The target is a bacterial four-helix bundle protein. The site considered here is mostly helical, running along its residues 68 to 86 and 103 to 117, and it mixes aromatic and aliphatic side chains with several lysines and an arginine.

Target sequence: MITENNSIIYKKCFKFSLEIIDIYRILVYQKKEFIMSKQLLRSGTSIGANLSESFNAQSNKDYVSKLYISLKEASEAHYWLKLLIYSNYIEQEVGNSLIKDISEIIRILSTIIKNNKRNHQ

The starting binder, a 69-residue miniprotein: SAGYLRSLIQILRTLLVAQADAPTIEAVVDLVEDALEEAQRSGEASPELAEAARQVIREGKEAVRRLRQ

Here is the predicted structure of the unmutated complex.
């Protein structure tokens, strides 16, 4: 059920979650930003969580449904990151690195969904 | 299937508003196109939903074209 591509993307999502937790602590304890940071934490850590649930899917439809949820959470995390960077709550160099990581995750998830649809027609 | 199409439209709009890079926008445009085609084939795309999908696809392709100039 789990493929090499799914395993690789899960490792990227988990690493991203750890990075988001680190930036969340900075935003809360150093920058005193409590609203956007909570949204970023929730969306950013949910990507891997929903992907992990897809490994237990009982059908291809259930599997793809979890991938769509992960993709939605990734696009939300991307949005909150952009806001926090443009509002100067996240330092631009750190922020650009996080944007690069989430953009890659979005592209990989999109490719997995597209390939799954082609293979299960 | 209409539910997935609506979700993908929302995702693409979010990426466009956030000024995502061209490869990221393009990947999601492809998903919206596929989802629209499927929803129309199954009869699950209302005229309003299909138009919303076509509009965001056009906006996405325009954004990709502009970013790659």
């Amino acid at each position: 059920m789990i493929t090499e591509n799914n395993s690789i993307i899960y490792k990227k999502c988990f690493k991203f979650s750890l990075e988001i937790i680190d930036i969340y602590r900075i935003l809360v304890y150093q920058k005193k930003e409590f609203i956007m940071s909570k949204q970023l934490l929730r969306s950013g850590t949910s990507i891997g969580a929903n992907l992990s649930e897809s490994f237990n899917a009982q059908s291809n439809k259930d599997y793809v449904s979890k991938l769509y949820i992960s993709l939605k959470e990734a696009s939300e995390a991307h949005y909150w990151l952009k806001l926090l960077i443009y509002s100067n709550y996240i330092e631009q160099e750190v922020g650009n690195s996080l944007i690069k990581d989430i953009s890659e995750i979005i592209r990989i998830l999109s490719t997995i969904i597209k390939n799954n649809k082609r293979n299960h027609q | 299937s209409a539910g997935y199409l609506r979700s993908l439209i929302q995702i693409l709009r979010t990426l466009l508003v956030a000024q995502a890079d061209a490869p990221t926008i393009e990947a999601v445009v492809d998903l919206v196109e596929d989802a629209l085609e499927e929803a129309q084939r199954s009869g699950e795309a209302s005229p309003e939903l299909a138009e919303a999908a076509r509009q965001v696809i056009r906006e996405g392709k325009e954004a990709v074209r502009r970013l790659r100039q």

Every structure and outcome here comes from computation, and none has been confirmed by experiment. Each variant is made from the best design so far, the current lead, and compared with it. Replacements are always in the binder.

## Variant 1: four positions

Leu15 to Phe in helix 1 comes with Pro23 to Lys, Leu31 to Glu and Glu38 to Ile in helix 2. The starting binder has no reliable placement on the target, so the old residues have no known partners. Does this set undermine its predicted binding?

Result: Yes, it does. The variant also lacks a reliable placement, so contacts cannot explain the decline. The starting design stays.

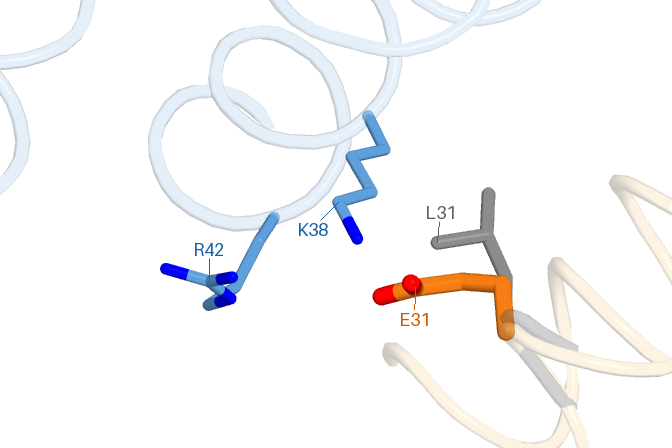
Leu31 to Glu near target Lys38 and Arg42, with the old binder laid onto the new pose; in the close-ups, old side chains are gray, new ones orange and target residues blue. Only one of the repeated predictions is pictured each time, with dashes for its possible hydrogen bonds; a bond that most other predictions lack is treated as absent in the text.

## Variant 2: position 11

Ile11 to Tyr changes a helix 1 residue with no established partner. How does it rate as a change to predicted binding?

Result: Highly beneficial, most likely. The binder now takes a definite position, with Tyr11 against target Leu71 and Lys72 and hydrogen-bonded to the backbone of target Tyr68. A larger side chain with a polar tip plausibly helps settle the helix. This becomes the current lead.

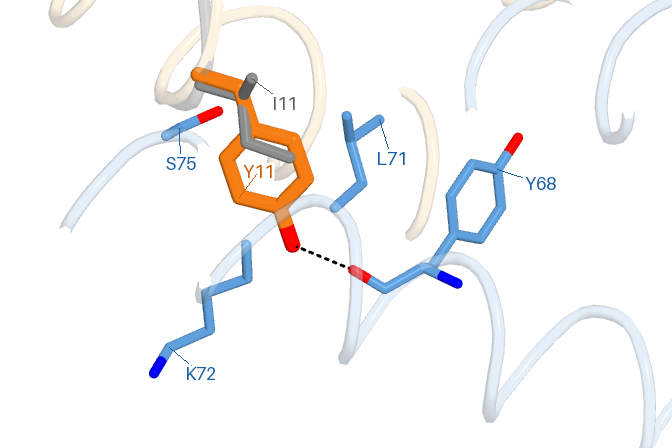
Ile11 to Tyr, with target Tyr68, Leu71, Lys72 and Ser75.

## Variant 3: position 14

Thr14 to Arg replaces a helix 1 residue resting on target Tyr79. Does it hurt predicted binding?

Result: Yes, it hurts. Arg14 reaches target Ser75, Glu76 and Tyr79 and hydrogen-bonds to Ser75. The added contacts may not repay the cost of confining a flexible, charged side chain. Thr14 stays.

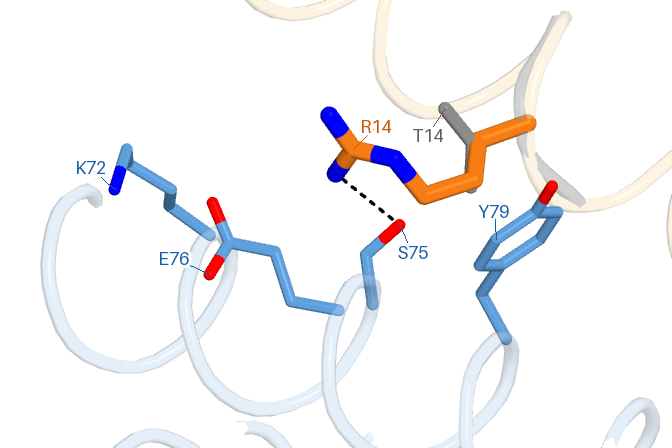
Thr14 to Arg, with target Lys72, Ser75, Glu76 and Tyr79.

## Variant 4: position 4

Tyr4, early in helix 1, lies against target Val64 and Tyr68. Would Tyr4 to Glu be expected to raise or lower binding?

Result: Raise it greatly, most likely. Glu4 gives up Val64, still touches Tyr68 and forms a salt bridge with target Lys117. An acid probably suits this lysine-bearing edge better than a ring does. The current lead now carries Glu4 and Tyr11.

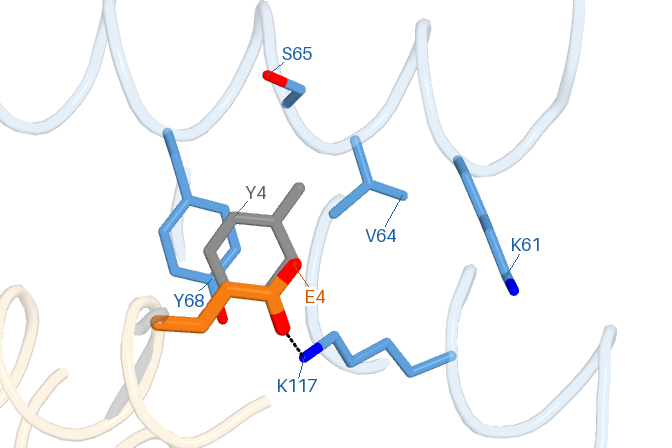
Tyr4 to Glu, with target Lys61, Val64, Ser65, Tyr68 and Lys117.

## Variant 5: four positions

The replacements are Glu4 to Gln, Arg6 to Lys, Thr24 to Ser and Ala45 to Val. Glu4 meets target Tyr68 and Lys117, while Thr24 in helix 2 touches target Ile106 and hydrogen-bonds to Arg107. Arg6 in helix 1 and Ala45 in a loop have no consistent partner. Does predicted binding get worse or better?

Result: Much worse. Gln4 keeps Tyr68 but loses the salt bridge, and Ser24 trades its predecessor's contacts for a hydrogen bond to the backbone of target Ser103. Binder Leu15 shifts from target His78 to Ser75, and binder Ala27 leaves Arg107. The lost charge and lost methyl group are both plausible causes, but neither is tested alone. None of the replacements is kept.

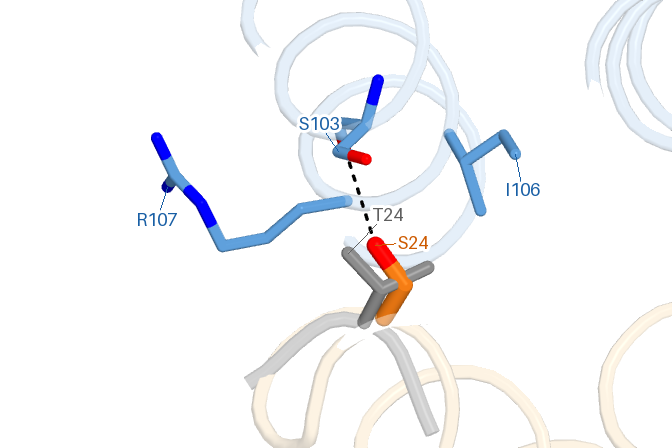
Thr24 to Ser, with target Ser103, Ile106 and Arg107.

## Variant 6: position 14

Thr14 to Arg now comes in a binder carrying Glu4, where Thr14 still rests on target Tyr79. Should we expect it to leave binding intact or change it?

Result: Leave it about intact. Arg14 makes the same contacts as in variant 3, so they do not explain the milder outcome. In neither setting do the extra contacts bring a gain, and Thr14 stays.

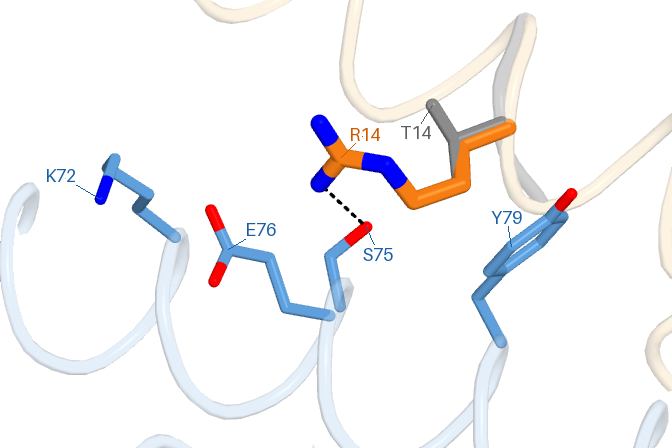
Thr14 to Arg, with target Lys72, Ser75, Glu76 and Tyr79.

## Variant 7: position 27

Ala27 in helix 2 sits against target Arg107. Does Ala27 to Lys undermine what the current lead does well?

Result: Yes, severely, in the prediction. The binder no longer docks reliably. Lysine probably crowds a close approach between helices while bringing positive charge next to an arginine. Ala27 stays.

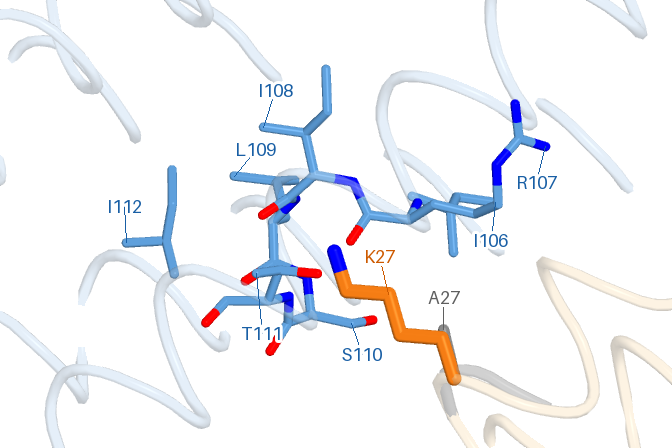
Ala27 to Lys, laid onto the earlier design's pose, with target residues Ile106 through Ile112.

## Variant 8: position 18

Ala18 in helix 1 nestles against target Tyr79 and Lys82, and its backbone hydrogen-bonds to Lys82. How does Ala18 to Leu rate for predicted binding?

Result: Very harmful, most likely. Leu18 keeps those contacts and adds target His78, but its neighbours pay. Binder Thr14 loses Tyr79, Leu15 loses His78, and Gln19 loses its backbone hydrogen bond to Lys82. The added bulk seems to prop the helix away from the target, and Ala18 is retained.

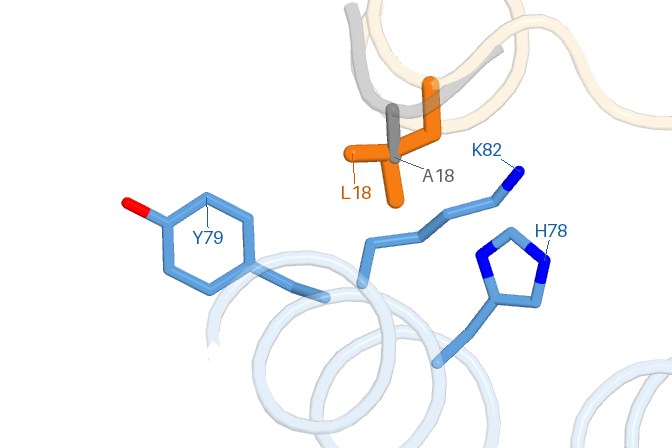
Ala18 to Leu, with target His78, Tyr79 and Lys82.

## Variant 9: four positions

Glu4 to Leu and Ala18 to Gly in helix 1 join Ala27 to Leu and Glu38 to Asp in helix 2. Both glutamates pair with target Lys117, and Glu4 also touches Tyr68. Ala18 meets target Tyr79 and Lys82, and Ala27 meets Arg107. Does the set hurt predicted binding?

Result: Yes, badly, and no dependable placement remains. Removing one acid, shortening another, loosening a helix with glycine and enlarging position 27 could each contribute. The current lead is unchanged.

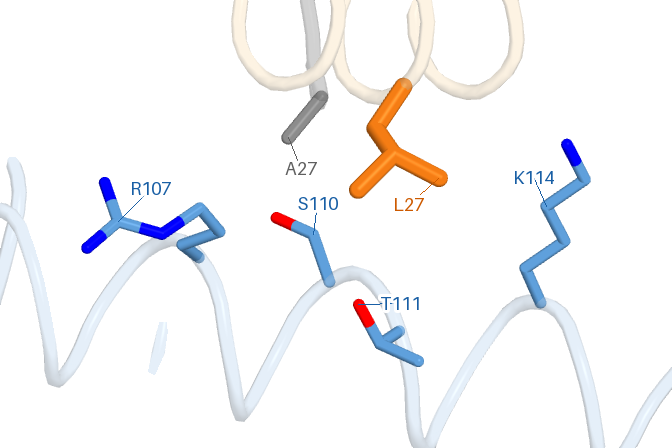
Ala27 to Leu, with target Arg107, Ser110, Thr111 and Lys114.

## Variant 10: position 20

Ala20, in the loop between helices 1 and 2, only grazes target His78. Would Ala20 to Ser be expected to raise or lower binding?

Result: Lower it sharply, most likely. Ser20 brushes target His78 and Ser103, and such faint contacts do not explain so large a drop. The loop's shape may depend on alanine, which stays.

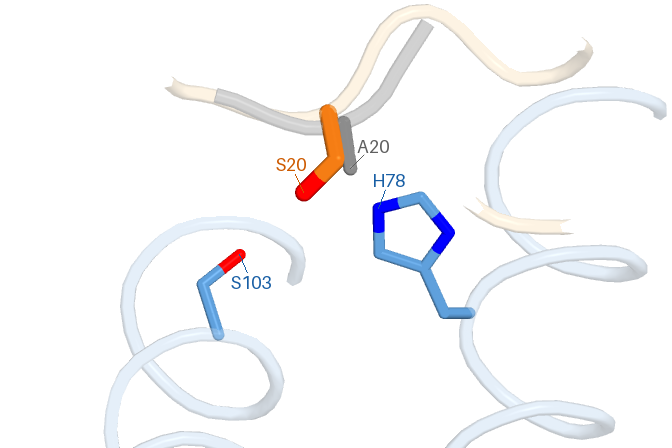
Ala20 to Ser, with target His78 and Ser103.

## Variant 11: position 31

Leu31 in helix 2 fits against target Ser110, Ile113 and Lys114. Is predicted binding worse or better with Leu31 to Phe?

Result: Much worse. Phe31 keeps those partners and reaches target Tyr68 and Leu71. Binder Asp30 loses a salt bridge with target Lys114, while binder Asp34 gains one with target Arg118. This rearrangement suggests that the ring nudges helix 2 out of a better fit. Leu31 stays.

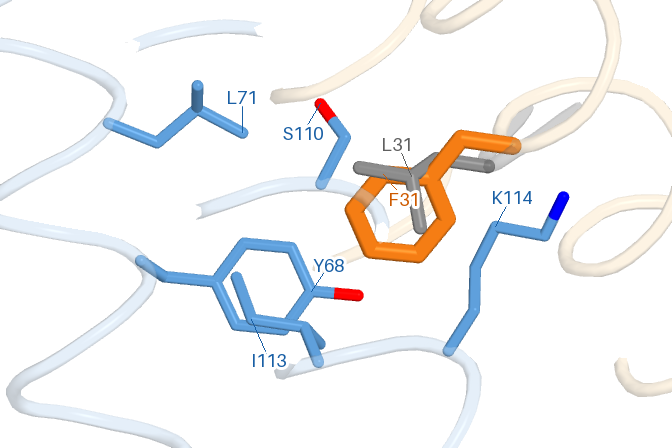
Leu31 to Phe, with target Tyr68, Leu71, Ser110, Ile113 and Lys114.

## Variant 12: position 20

Ala20 to Gln alters the loop residue that skims target His78. Should we expect binding to stay intact or change?

Result: Change, much for the worse, with no trustworthy placement left. Since serine also fares poorly, this position may tolerate neither added size nor polarity. Ala20 is kept.

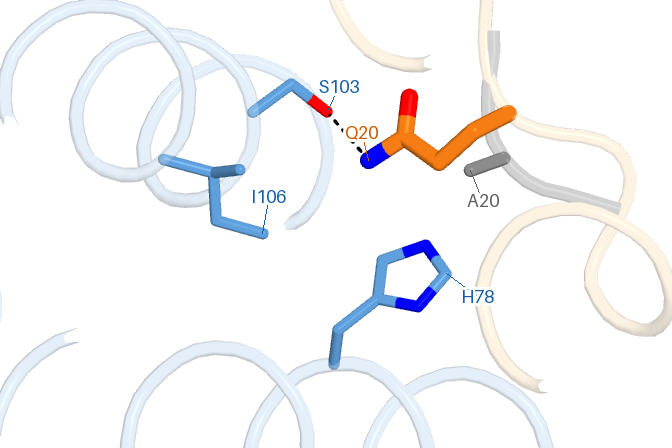
Ala20 to Gln, with target His78, Ser103 and Ile106.

## Variant 13: four positions

Ser7 to Leu, Tyr11 to Ile and Thr14 to Phe in helix 1 come with Gln19 to Glu in the loop. Ser7 has no regular partner, Tyr11 lies on target Leu71 and Lys72, and Thr14 on Tyr79. Gln19 hydrogen-bonds to target Tyr86 and, through its backbone, to Lys82. Does the set undermine the current lead's predicted binding?

Result: No, it builds on it. On the target, Leu7 covers Tyr68 and Lys72, Ile11 covers Leu71, Lys72 and Ser75, and Phe14 covers Ser75, Glu76 and Tyr79. Glu19 preserves the loop's hydrogen bonds. A continuous nonpolar stripe probably makes tyrosine at 11 dispensable, though no single replacement can take the credit. All four enter the current lead.

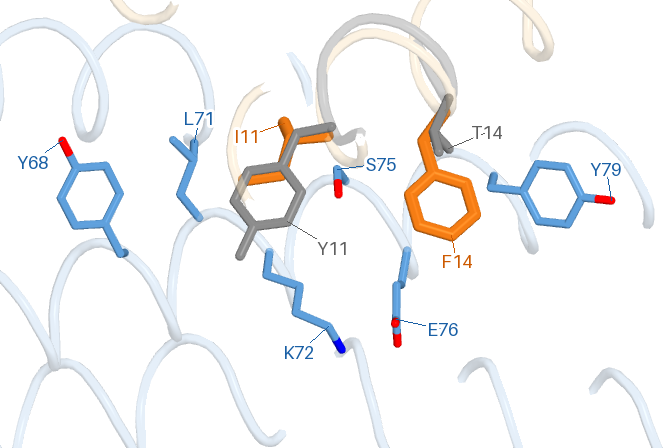
Tyr11 to Ile and Thr14 to Phe, with target Tyr68, Leu71, Lys72, Ser75, Glu76 and Tyr79.

## Variant 14: position 14

Phe14 spans target Ser75, Glu76 and Tyr79. How does Phe14 to Arg rate for predicted binding?

Result: Very harmful, most likely. The binder loses its well-defined placement. Arginine at best matches threonine here, and this design, without Tyr11, may rely heavily on the ring's flat nonpolar surface. Phe14 stays.

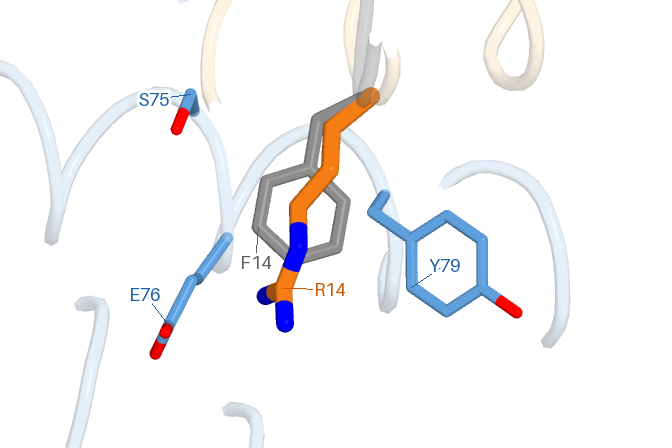
Phe14 to Arg, laid onto the earlier design's pose, with target Ser75, Glu76 and Tyr79.

## Variant 15: position 23

Pro23, early in helix 2, makes only glancing contact with target Arg107. Does Pro23 to Asp hurt predicted binding?

Result: No, it is essentially unchanged. Asp23 is just as peripheral and forms no salt bridge with Arg107, so a nearby opposite charge is apparently not enough. Pro23 is retained.

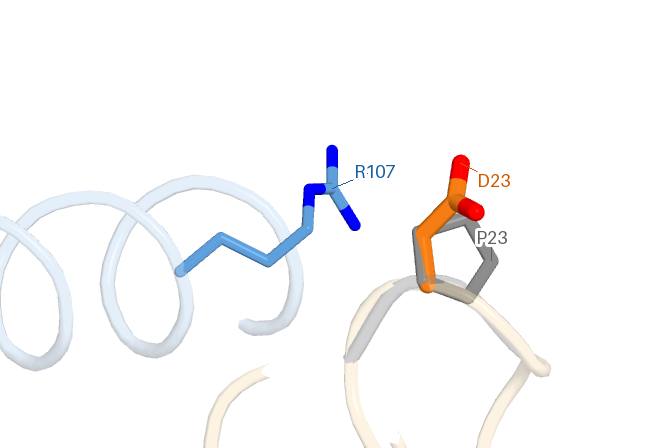
Pro23 to Asp, with target Arg107.

## Variant 16: position 3

Gly3 in helix 1 has no lasting contact with the target. Would Gly3 to Glu be expected to raise or lower binding?

Result: Neither, most likely. Glu3 finds no partner either, which probably explains the lack of effect. Gly3 stays.

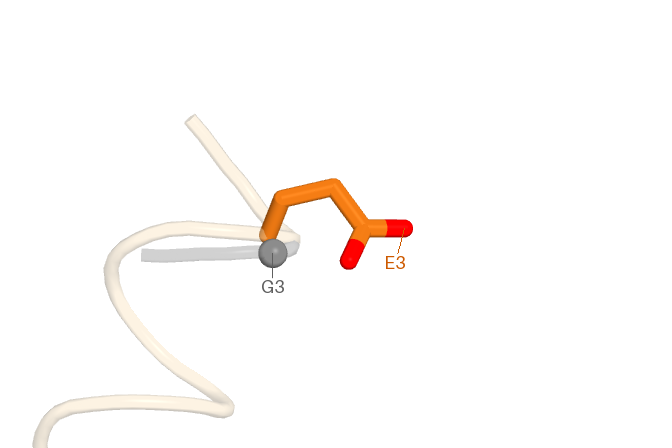
Gly3 to Glu, with no target residue close enough to be drawn.

## What the predictions favor

The best design is variant 13, with a confidently modelled interface and far better predicted binding than the start. It carries Glu4, Leu7, Phe14 and Glu19, with position 11 back to isoleucine.

Its sequence: SAGELRLLIQILRFLLVAEADAPTIEAVVDLVEDALEEAQRSGEASPELAEAARQVIREGKEAVRRLRQ

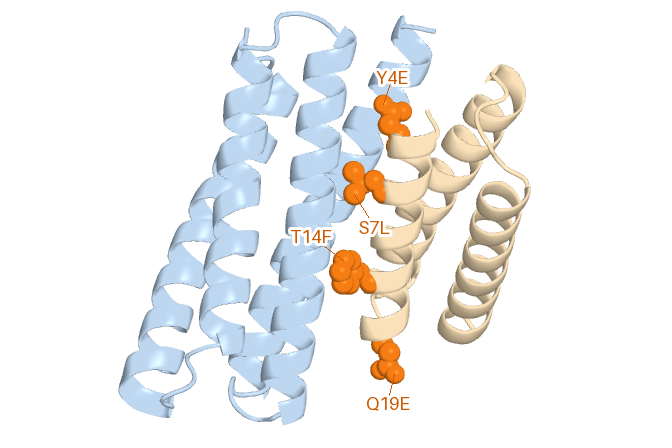
The whole final complex, with the target pale blue, the binder pale orange and side chains that differ from the start as orange spheres.

The predictions favor a nonpolar stripe on binder helix 1, with Leu7, Leu8, Ile11 and Phe14 lying along the target from Tyr68 to Tyr79. On helix 2, Thr24 meets target Ile106 and Arg107, and Leu31 fits against Ser110, Ile113 and Lys114.

Around this core, they favor acids that reach the target's basic residues: binder Asp21 pairs with Arg107, Asp34 with Lys114 and Glu38 with Lys117. Binder Glu19 hydrogen-bonds to target Lys82 and Tyr86. Glutamate is also preferred to tyrosine at position 4, although in the best design it rests on target Tyr68 without the earlier salt bridge.

Binder positions 18, 20 and 27 do best as alanine among the residues tried, while 3 and 23 accept an acid without gain. The changes to avoid are arginine at 14, phenylalanine at 31 and larger side chains in place of those alanines, even when they touch more of the target.